The starting design was an 88-residue helical minibinder set against a DUF6894 domain-containing protein from Microvirga. Its second helix lay across a largely hydrophobic surface formed by the target's strands, helices and loops, while its third helix brought arginines up to glutamates along the edge.

Target sequence: MRCFFHLVNGHETILDDTGVEVPDLETAKAEAQKAISELQQEYDGVIDDWIGWRLDIVCPEGTLLYSFLLSKSLH

Starting binder: SPRLQAALAAKGKHGRLRKLRRVRQFVAKPVVRLNVAIMLLQQMIKLKGPSPRIDRAIRRRQRKLAPWQKEIRAVKRAVREAEAEVNN

Predicted complex (target, then binder):
């Protein structure tokens, strides 16, 4: 199946116009979470830059399959 | 790739298809992870402006991705061919 990984906040959407072939949604979720965690560990300012952002996983028809917050509350 | 060649060497069309599908699932994991990471790094440039550090992180991941992308294309082709054999 093909999934698209869009960056979204309350003001804008940055579209993934390429998409990625994945074997299933669980693989897409797990590998995206790993990518996010890796980047959060590498960049101290990443959390502040991504406050209010989420990653939306969508199908080719545009249906939202899953959504993550990219930064967690410091609380 | 050794994992693709091993799956192609399987005897019987159903066993080969099953092994090829397993290889496809294995190779898909790094492909997804690297593509998402590259996309997120590109968005950080949009938010913070140009950064040599972020550019280097993107290039490193693109270099790692290139062989995986080549392998997933070959595995997908092999799966399509093996599926045709099973369906005929």
């Amino acid at each position: 199946m093909r999934c698209f990984f869009h960056l979204v906040n309350g003001h804008e959407t940055i579209l993934d116009d390429t998409g990625v072939e994945v074997p299933d949604l669980e693989t897409a979720k797990a590998e995206a979470q790993k990518a996010i965690s890796e980047l959060q560990q590498e960049y101290d300012g990443v959390i502040d830059d991504w406050i209010g952002w989420r990653l939306d996983i969508v199908c080719p028809e545009g249906t939202l399959l899953y959504s993550f917050l990219l930064s967690k509350s410091l609380h | 790739s050794p994992r693709l060649q091993a799956a192609l060497a399987a005897k019987g069309k159903h066993g080969r298809l099953r092994k090829l599908r397993r290889v496809r699932q294995f190779v898909a994991k790094p492909v997804v992870r690297l593509n998402v990471a590259i996309m997120l790094l590109q968005q950080m440039i949009k938010l913070k402006g140009p950064s040599p550090r972020i550019d280097r992180a993107i290039r490193r991941r693109q270099r790692k991705l290139a062989p995986w992308q080549k392998e997933i294309r070959a595995v997908k082709r092999a799966v399509r061919e093996a599926e045709a054999e099973v369906n005929n």

All the structures and binding effects here came from computation, not experiment. Each variant was compared with the parent sequence, meaning the best design up to that point.

The first variant combined Q25→K and L40→I in helix 2. Q25 touched target P23, and L40 sat among target L7, I36, L39 and W50. The pair was predicted to perform on par with the parent sequence and was not kept. K25 added a salt bridge to target D24, while I40 lost target I36 but held the rest of that hydrophobic patch.

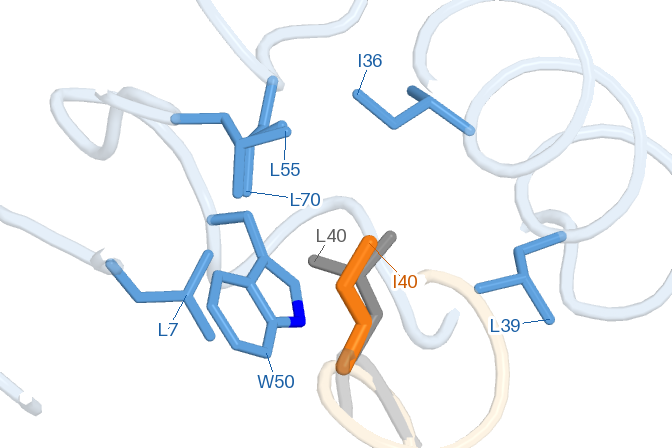
L40→I near target L7, I36, L39 and W50, with the old side chain gray, the new one orange and target residues blue. Here and below, any dashes link polar atoms that lie close in one sampled model; the description keeps to bonds found in a majority of the models.

I72→Y changed a helix 3 residue that had no consistent contact with the target. As I read the prediction, this was a gain for binding, and it was carried forward. The tyrosine hydrogen-bonded to the backbone of target E21, so its reach and hydroxyl probably supplied an extra anchor on that strand.

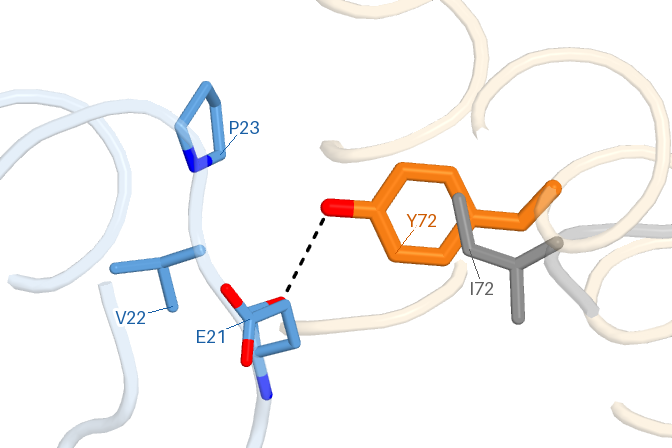
I72→Y beside target E21, V22 and P23.

N35→V replaced a helix 2 asparagine resting against target V20. Predicted affinity held steady, so N35 stayed. Valine met the same residue, and a more hydrophobic contact apparently added little.

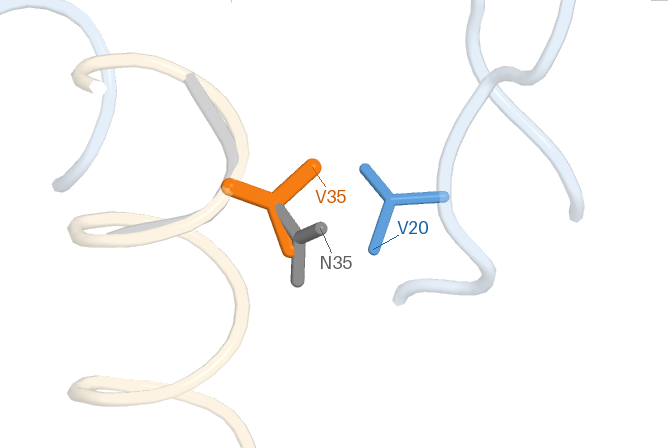
N35→V beside target V20.

A28→R put a long, charged side chain where a helix 2 alanine met target P23. This was predicted to be a far weaker binder and was dropped. Arginine still touched P23, but the hydrogen bonds from binder Q25 to target T27 and binder Y72 to target E21 disappeared. I suspect its bulk disturbed the fit at this end.

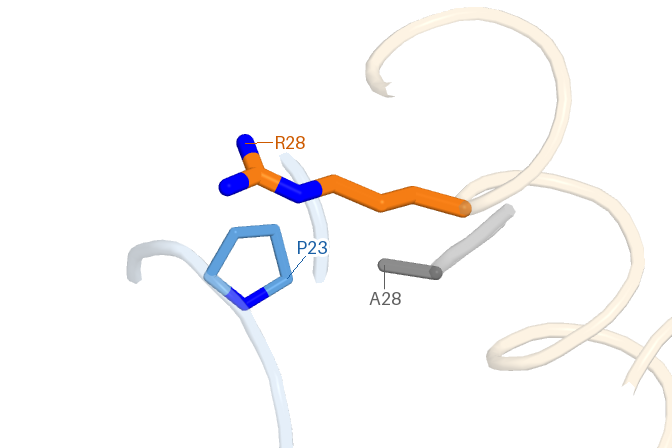
A28→R beside target P23.

A10→V came with K29→E. A10 lay in a loop without lasting target contact, and K29 leaned on target E31. The prediction was a tie, and neither was kept. V10 stayed out of the interface, E29 remained against E31 despite their like charges, and binder Q25 lost target P23. The contacts don't explain why this cost nothing evident.

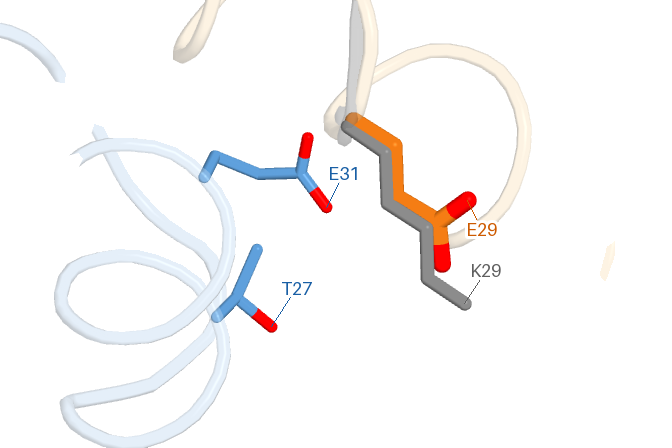
K29→E near target T27 and E31.

R33→P and L47→R both altered helix 2. R33 formed a salt bridge with target E31 and touched target K34 and A35, while L47 met target I14 and W53. The variant performed far worse in the prediction and was discarded. P33 lost the bridge, and R47 lay against target W50 and W53. Proline lacks the backbone NH that a helix uses for hydrogen bonding, which makes it my main suspect, but neither substitution was tested alone.

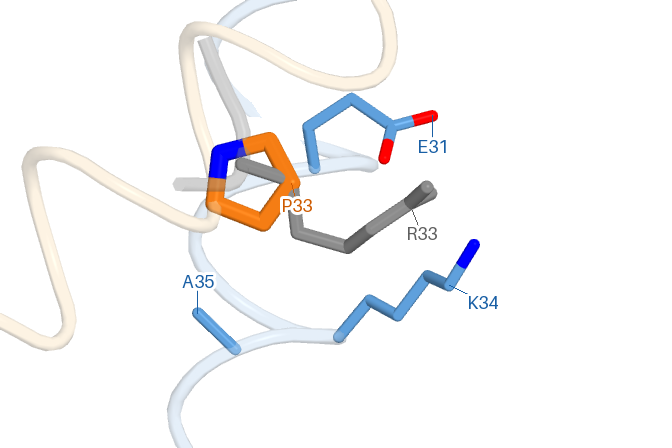
R33→P near target E31, K34 and A35.

V32→D changed a helix 2 valine nestled against target V20, V22 and E31. I read this as a large predicted loss, and V32 stayed. Aspartate only grazed target V22, T27 and E31, and binder Q25 and Y72 lost their hydrogen bonds. Burying a carboxylate between valines and a glutamate was probably too costly.

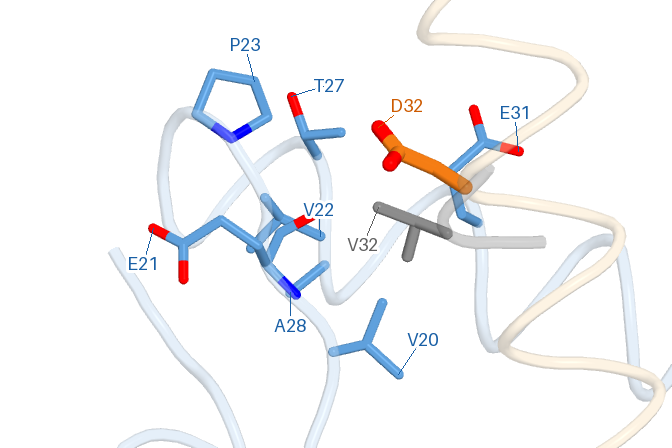
V32→D among target V20, V22, T27 and E31.

R61→K swapped a helix 3 arginine that formed salt bridges with target E38 and E42. Affinity was expected to stay level, so the parent sequence stood. Lysine paired only with E42, and binder R60 lost its own bridge there, suggesting that the full charge network was not essential.

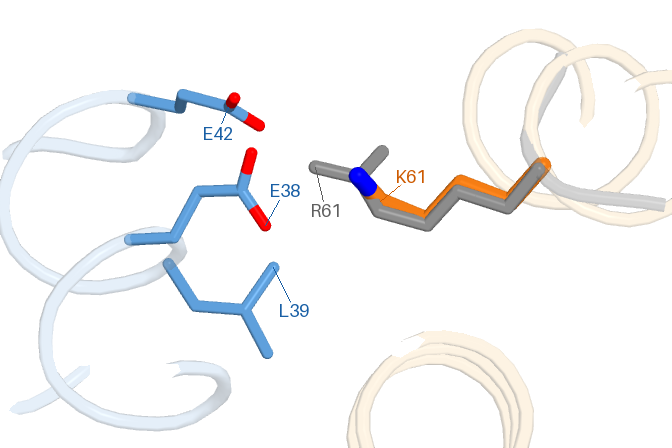
R61→K near target E38, L39 and E42.

Q25→K then appeared alone, replacing a glutamine that touched target P23 and hydrogen-bonded to target T27. It was modelled as an equally good binder and was not adopted. Lysine kept P23 and traded the hydrogen bond for a salt bridge to target D24, apparently an even exchange.

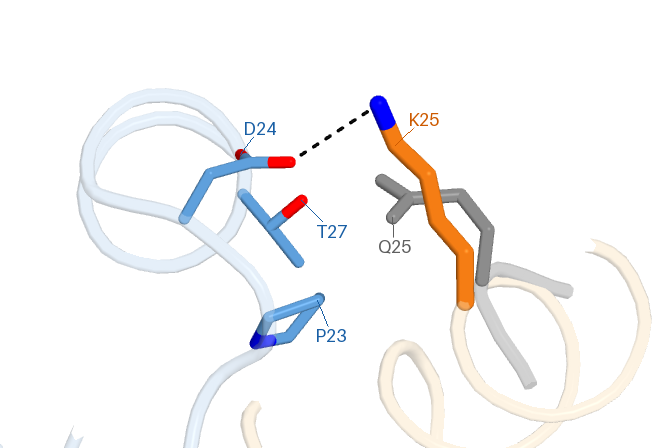
Q25→K near target P23, D24 and T27.

K29→N was paired with M44→V. K29 contacted target E31, and M44, farther along helix 2, contacted target Y43 and W50. The variant tied on computed binding and was set aside. N29 kept E31, V44 reached only W50, and binder Q25 lost target P23. Neither position seemed to require a long side chain.

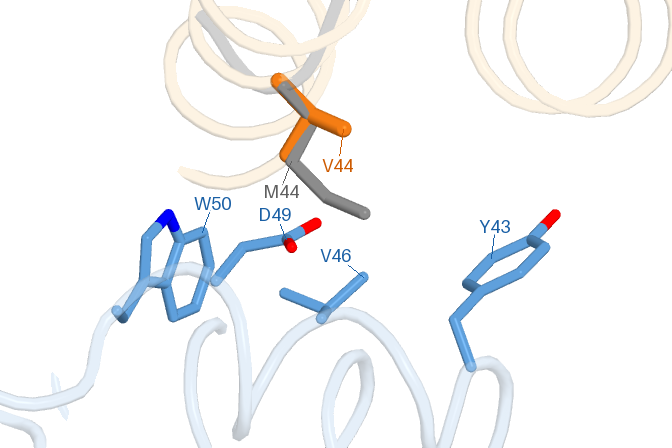
M44→V near target Y43, V46, D49 and W50.

V36→F and M39→Q changed the middle of helix 2, where V36 touched target F5, A32 and A35, and M39 touched target F5 and D16. Predicted performance matched the parent sequence, which was retained. F36 gave up A35 but reached target I36 and L55, while Q39 left F5 and hydrogen-bonded to D16. Both could have been neutral, or their effects could have cancelled.

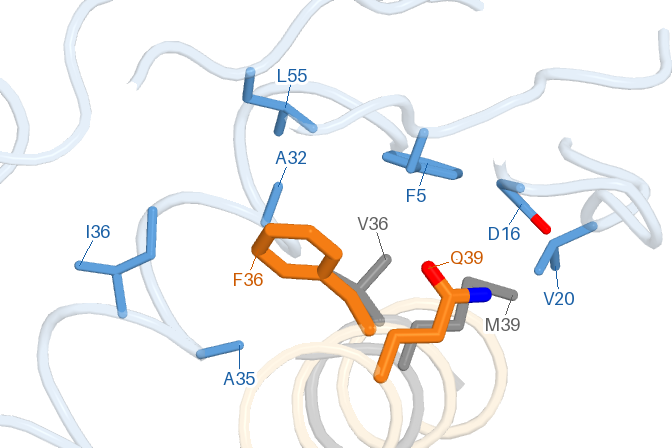
V36→F and M39→Q among target F5, D16, A32, I36 and L55.

M39→W replaced that same methionine beside target F5 and D16. To my eye this was a clear predicted gain, and it joined Y72 in the parent sequence. Tryptophan hydrogen-bonded to the backbone of target F5 and spread across the target's I14, L15 and D16. It probably suited the site because its broad ring could cover the loop while its NH bonded to the strand.

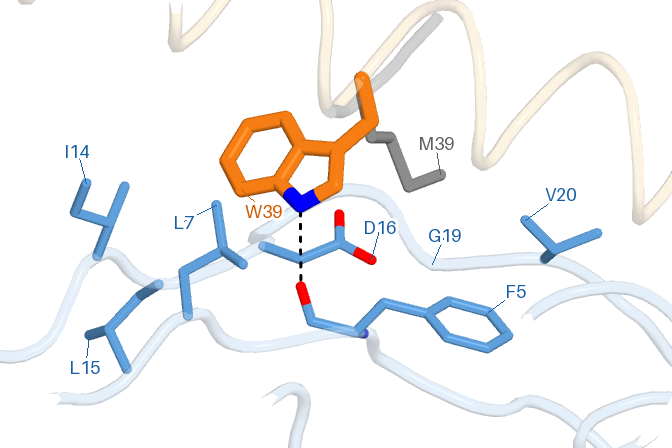
M39→W among target F5, I14, L15 and D16.

R53→Y changed a helix 3 arginine that lay against target Y43 and hydrogen-bonded to the backbone of target E42. Computed affinity was about unchanged, and R53 stayed. Tyrosine lost the hydrogen bond but kept Y43, which binder L41 also regained, perhaps in compensation.

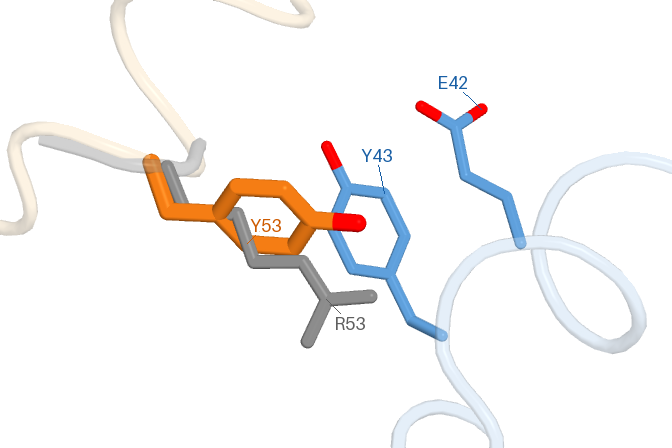
R53→Y beside target E42 and Y43.

L40→K came with Y72→R. L40 now touched target L7 and L39, and Y72 held the backbone of target E21. The variant was predicted to be much the weaker binder and was rejected. R72 preserved the backbone bond, while K40 extended among target L7, I36, L39, W50 and L70. Burying a charge there seems the likelier cause, despite the added contacts, though the two substitutions were not separated.

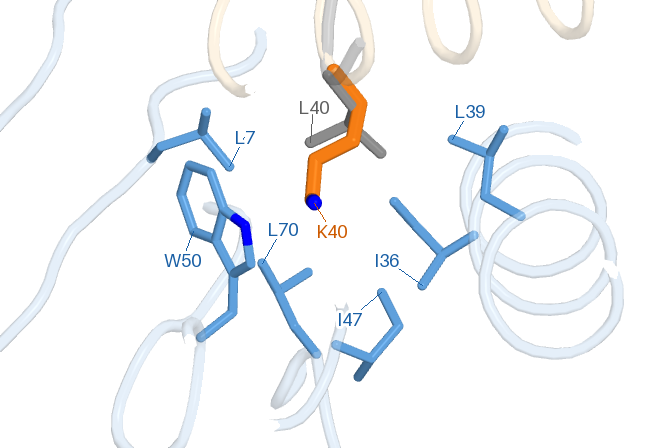
L40→K among target L7, I36, L39, W50 and L70.

L40→V and A57→M changed that same leucine and a helix 3 alanine touching target Y43. The pair won on predicted binding, and both were carried forward. V40 met target L39 and W50, and M57 lay along target E42 and Y43. Binder A37, M44 and I54 picked up target L39, D49 and Y43 respectively, while binder V32 lost target V22. The helices may have settled more snugly here, but neither substitution can take the credit alone.

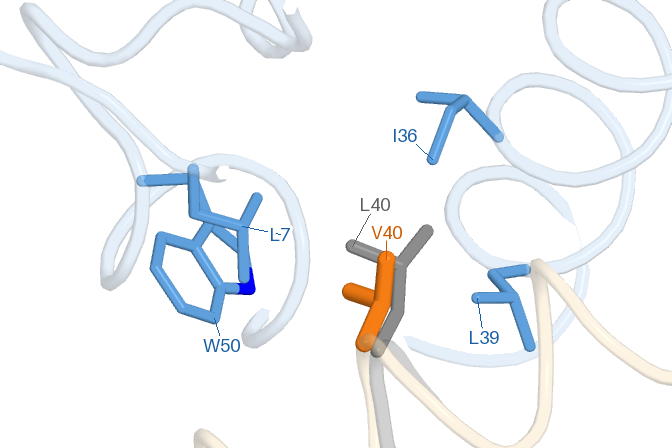
L40→V among target L7, I36, L39 and W50.

Q43→M replaced a helix 2 glutamine contacting target L7, I14 and W50. It performed about as well as the parent sequence in the prediction and was not kept. Methionine had the same partners, and binder L47 gained target W53. Filling the space may have mattered more than polarity.

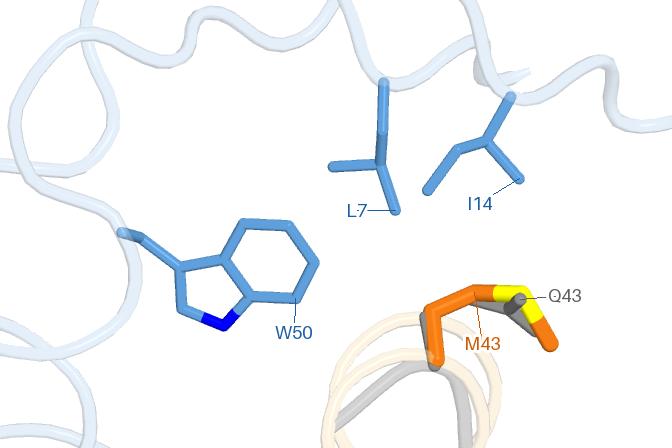
Q43→M near target L7, I14 and W50.

V36→I slightly enlarged the valine facing target F5, A32 and A35. I would call it a non-event for predicted binding, and V36 stayed. Isoleucine touched the same residues and binder V32 regained target V22, so there seemed to be room for the extra carbon but no reward.

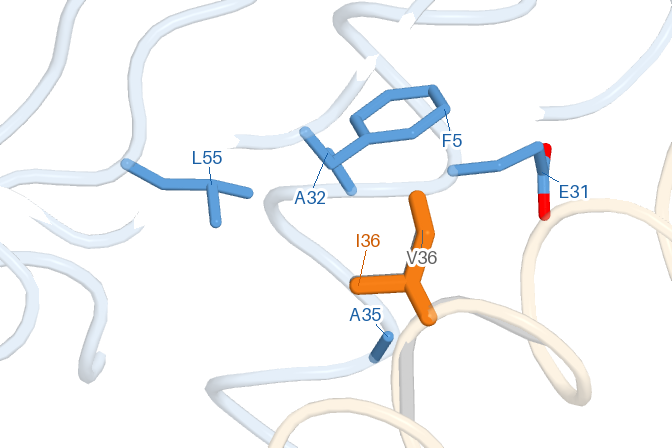
V36→I near target F5, A32 and A35.

Q25→H altered the glutamine next to target P23 and T27. With histidine, affinity was expected to hold steady, and the parent sequence was unchanged. The ring kept P23 and hydrogen-bonded to target D24 instead of T27, again suggesting interchangeable polar partners.

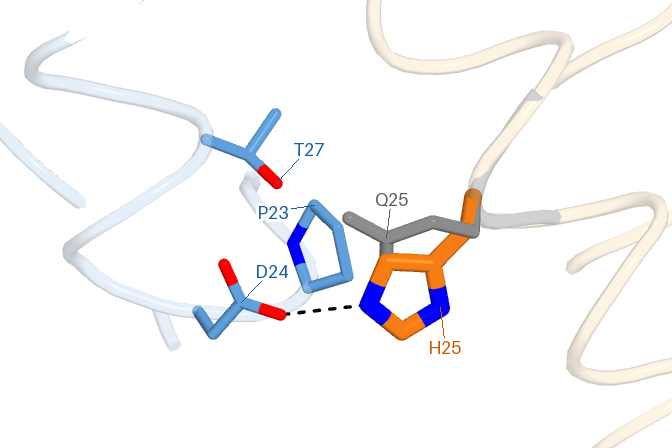
Q25→H near target P23, D24 and T27.

R53→M replaced an arginine that by now touched only target Y43. The variant was predicted to bind about equally well and was not adopted. Methionine kept that contact, as tyrosine had, so the charge appeared dispensable.

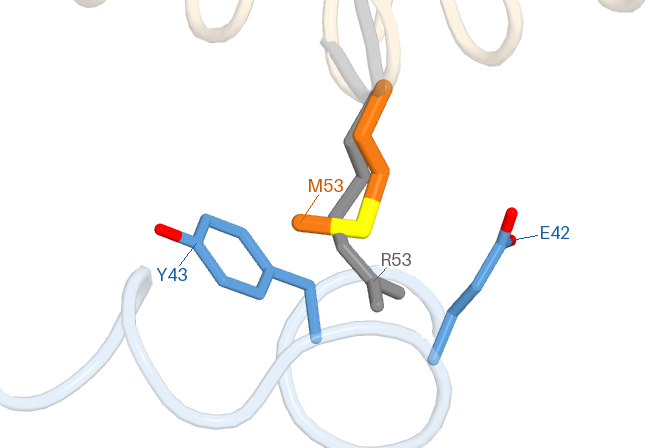
R53→M beside target E42 and Y43.

The best design overall carried M39→W, L40→V, A57→M and I72→Y. It was predicted to bind far better than the start, with a confidently modelled interface.

Final binder: SPRLQAALAAKGKHGRLRKLRRVRQFVAKPVVRLNVAIWVLQQMIKLKGPSPRIDRMIRRRQRKLAPWQKEYRAVKRAVREAEAEVNN

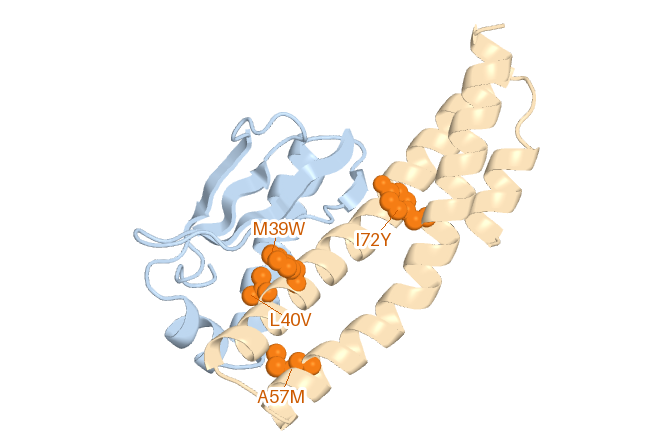
The final complex, with the target pale blue, the binder pale orange and the substituted side chains W39, V40, M57 and Y72 as orange spheres.

For this target, the predictions favored a binder with a largely hydrophobic face on helix 2: a small residue at 28, nonpolar ones at 32 and 36, tryptophan at 39 and an aliphatic side chain at 40. They rewarded hydrogen bonds to the target's strand backbone, from binder W39 to F5 and binder Y72 to E21. They also favored methionine at binder 57, against target E42 and Y43, in combination with valine at 40.

Binder positions 25, 29, 35, 43, 44, 53 and 61 tolerated the substitutions tried, and rearranging salt bridges at the rim brought no predicted benefit. The predictions argued against a bulky, charged residue at 28 and an acid at 32. With less certainty, because they came in paired substitutions, they also argued against proline at 33 and lysine at 40.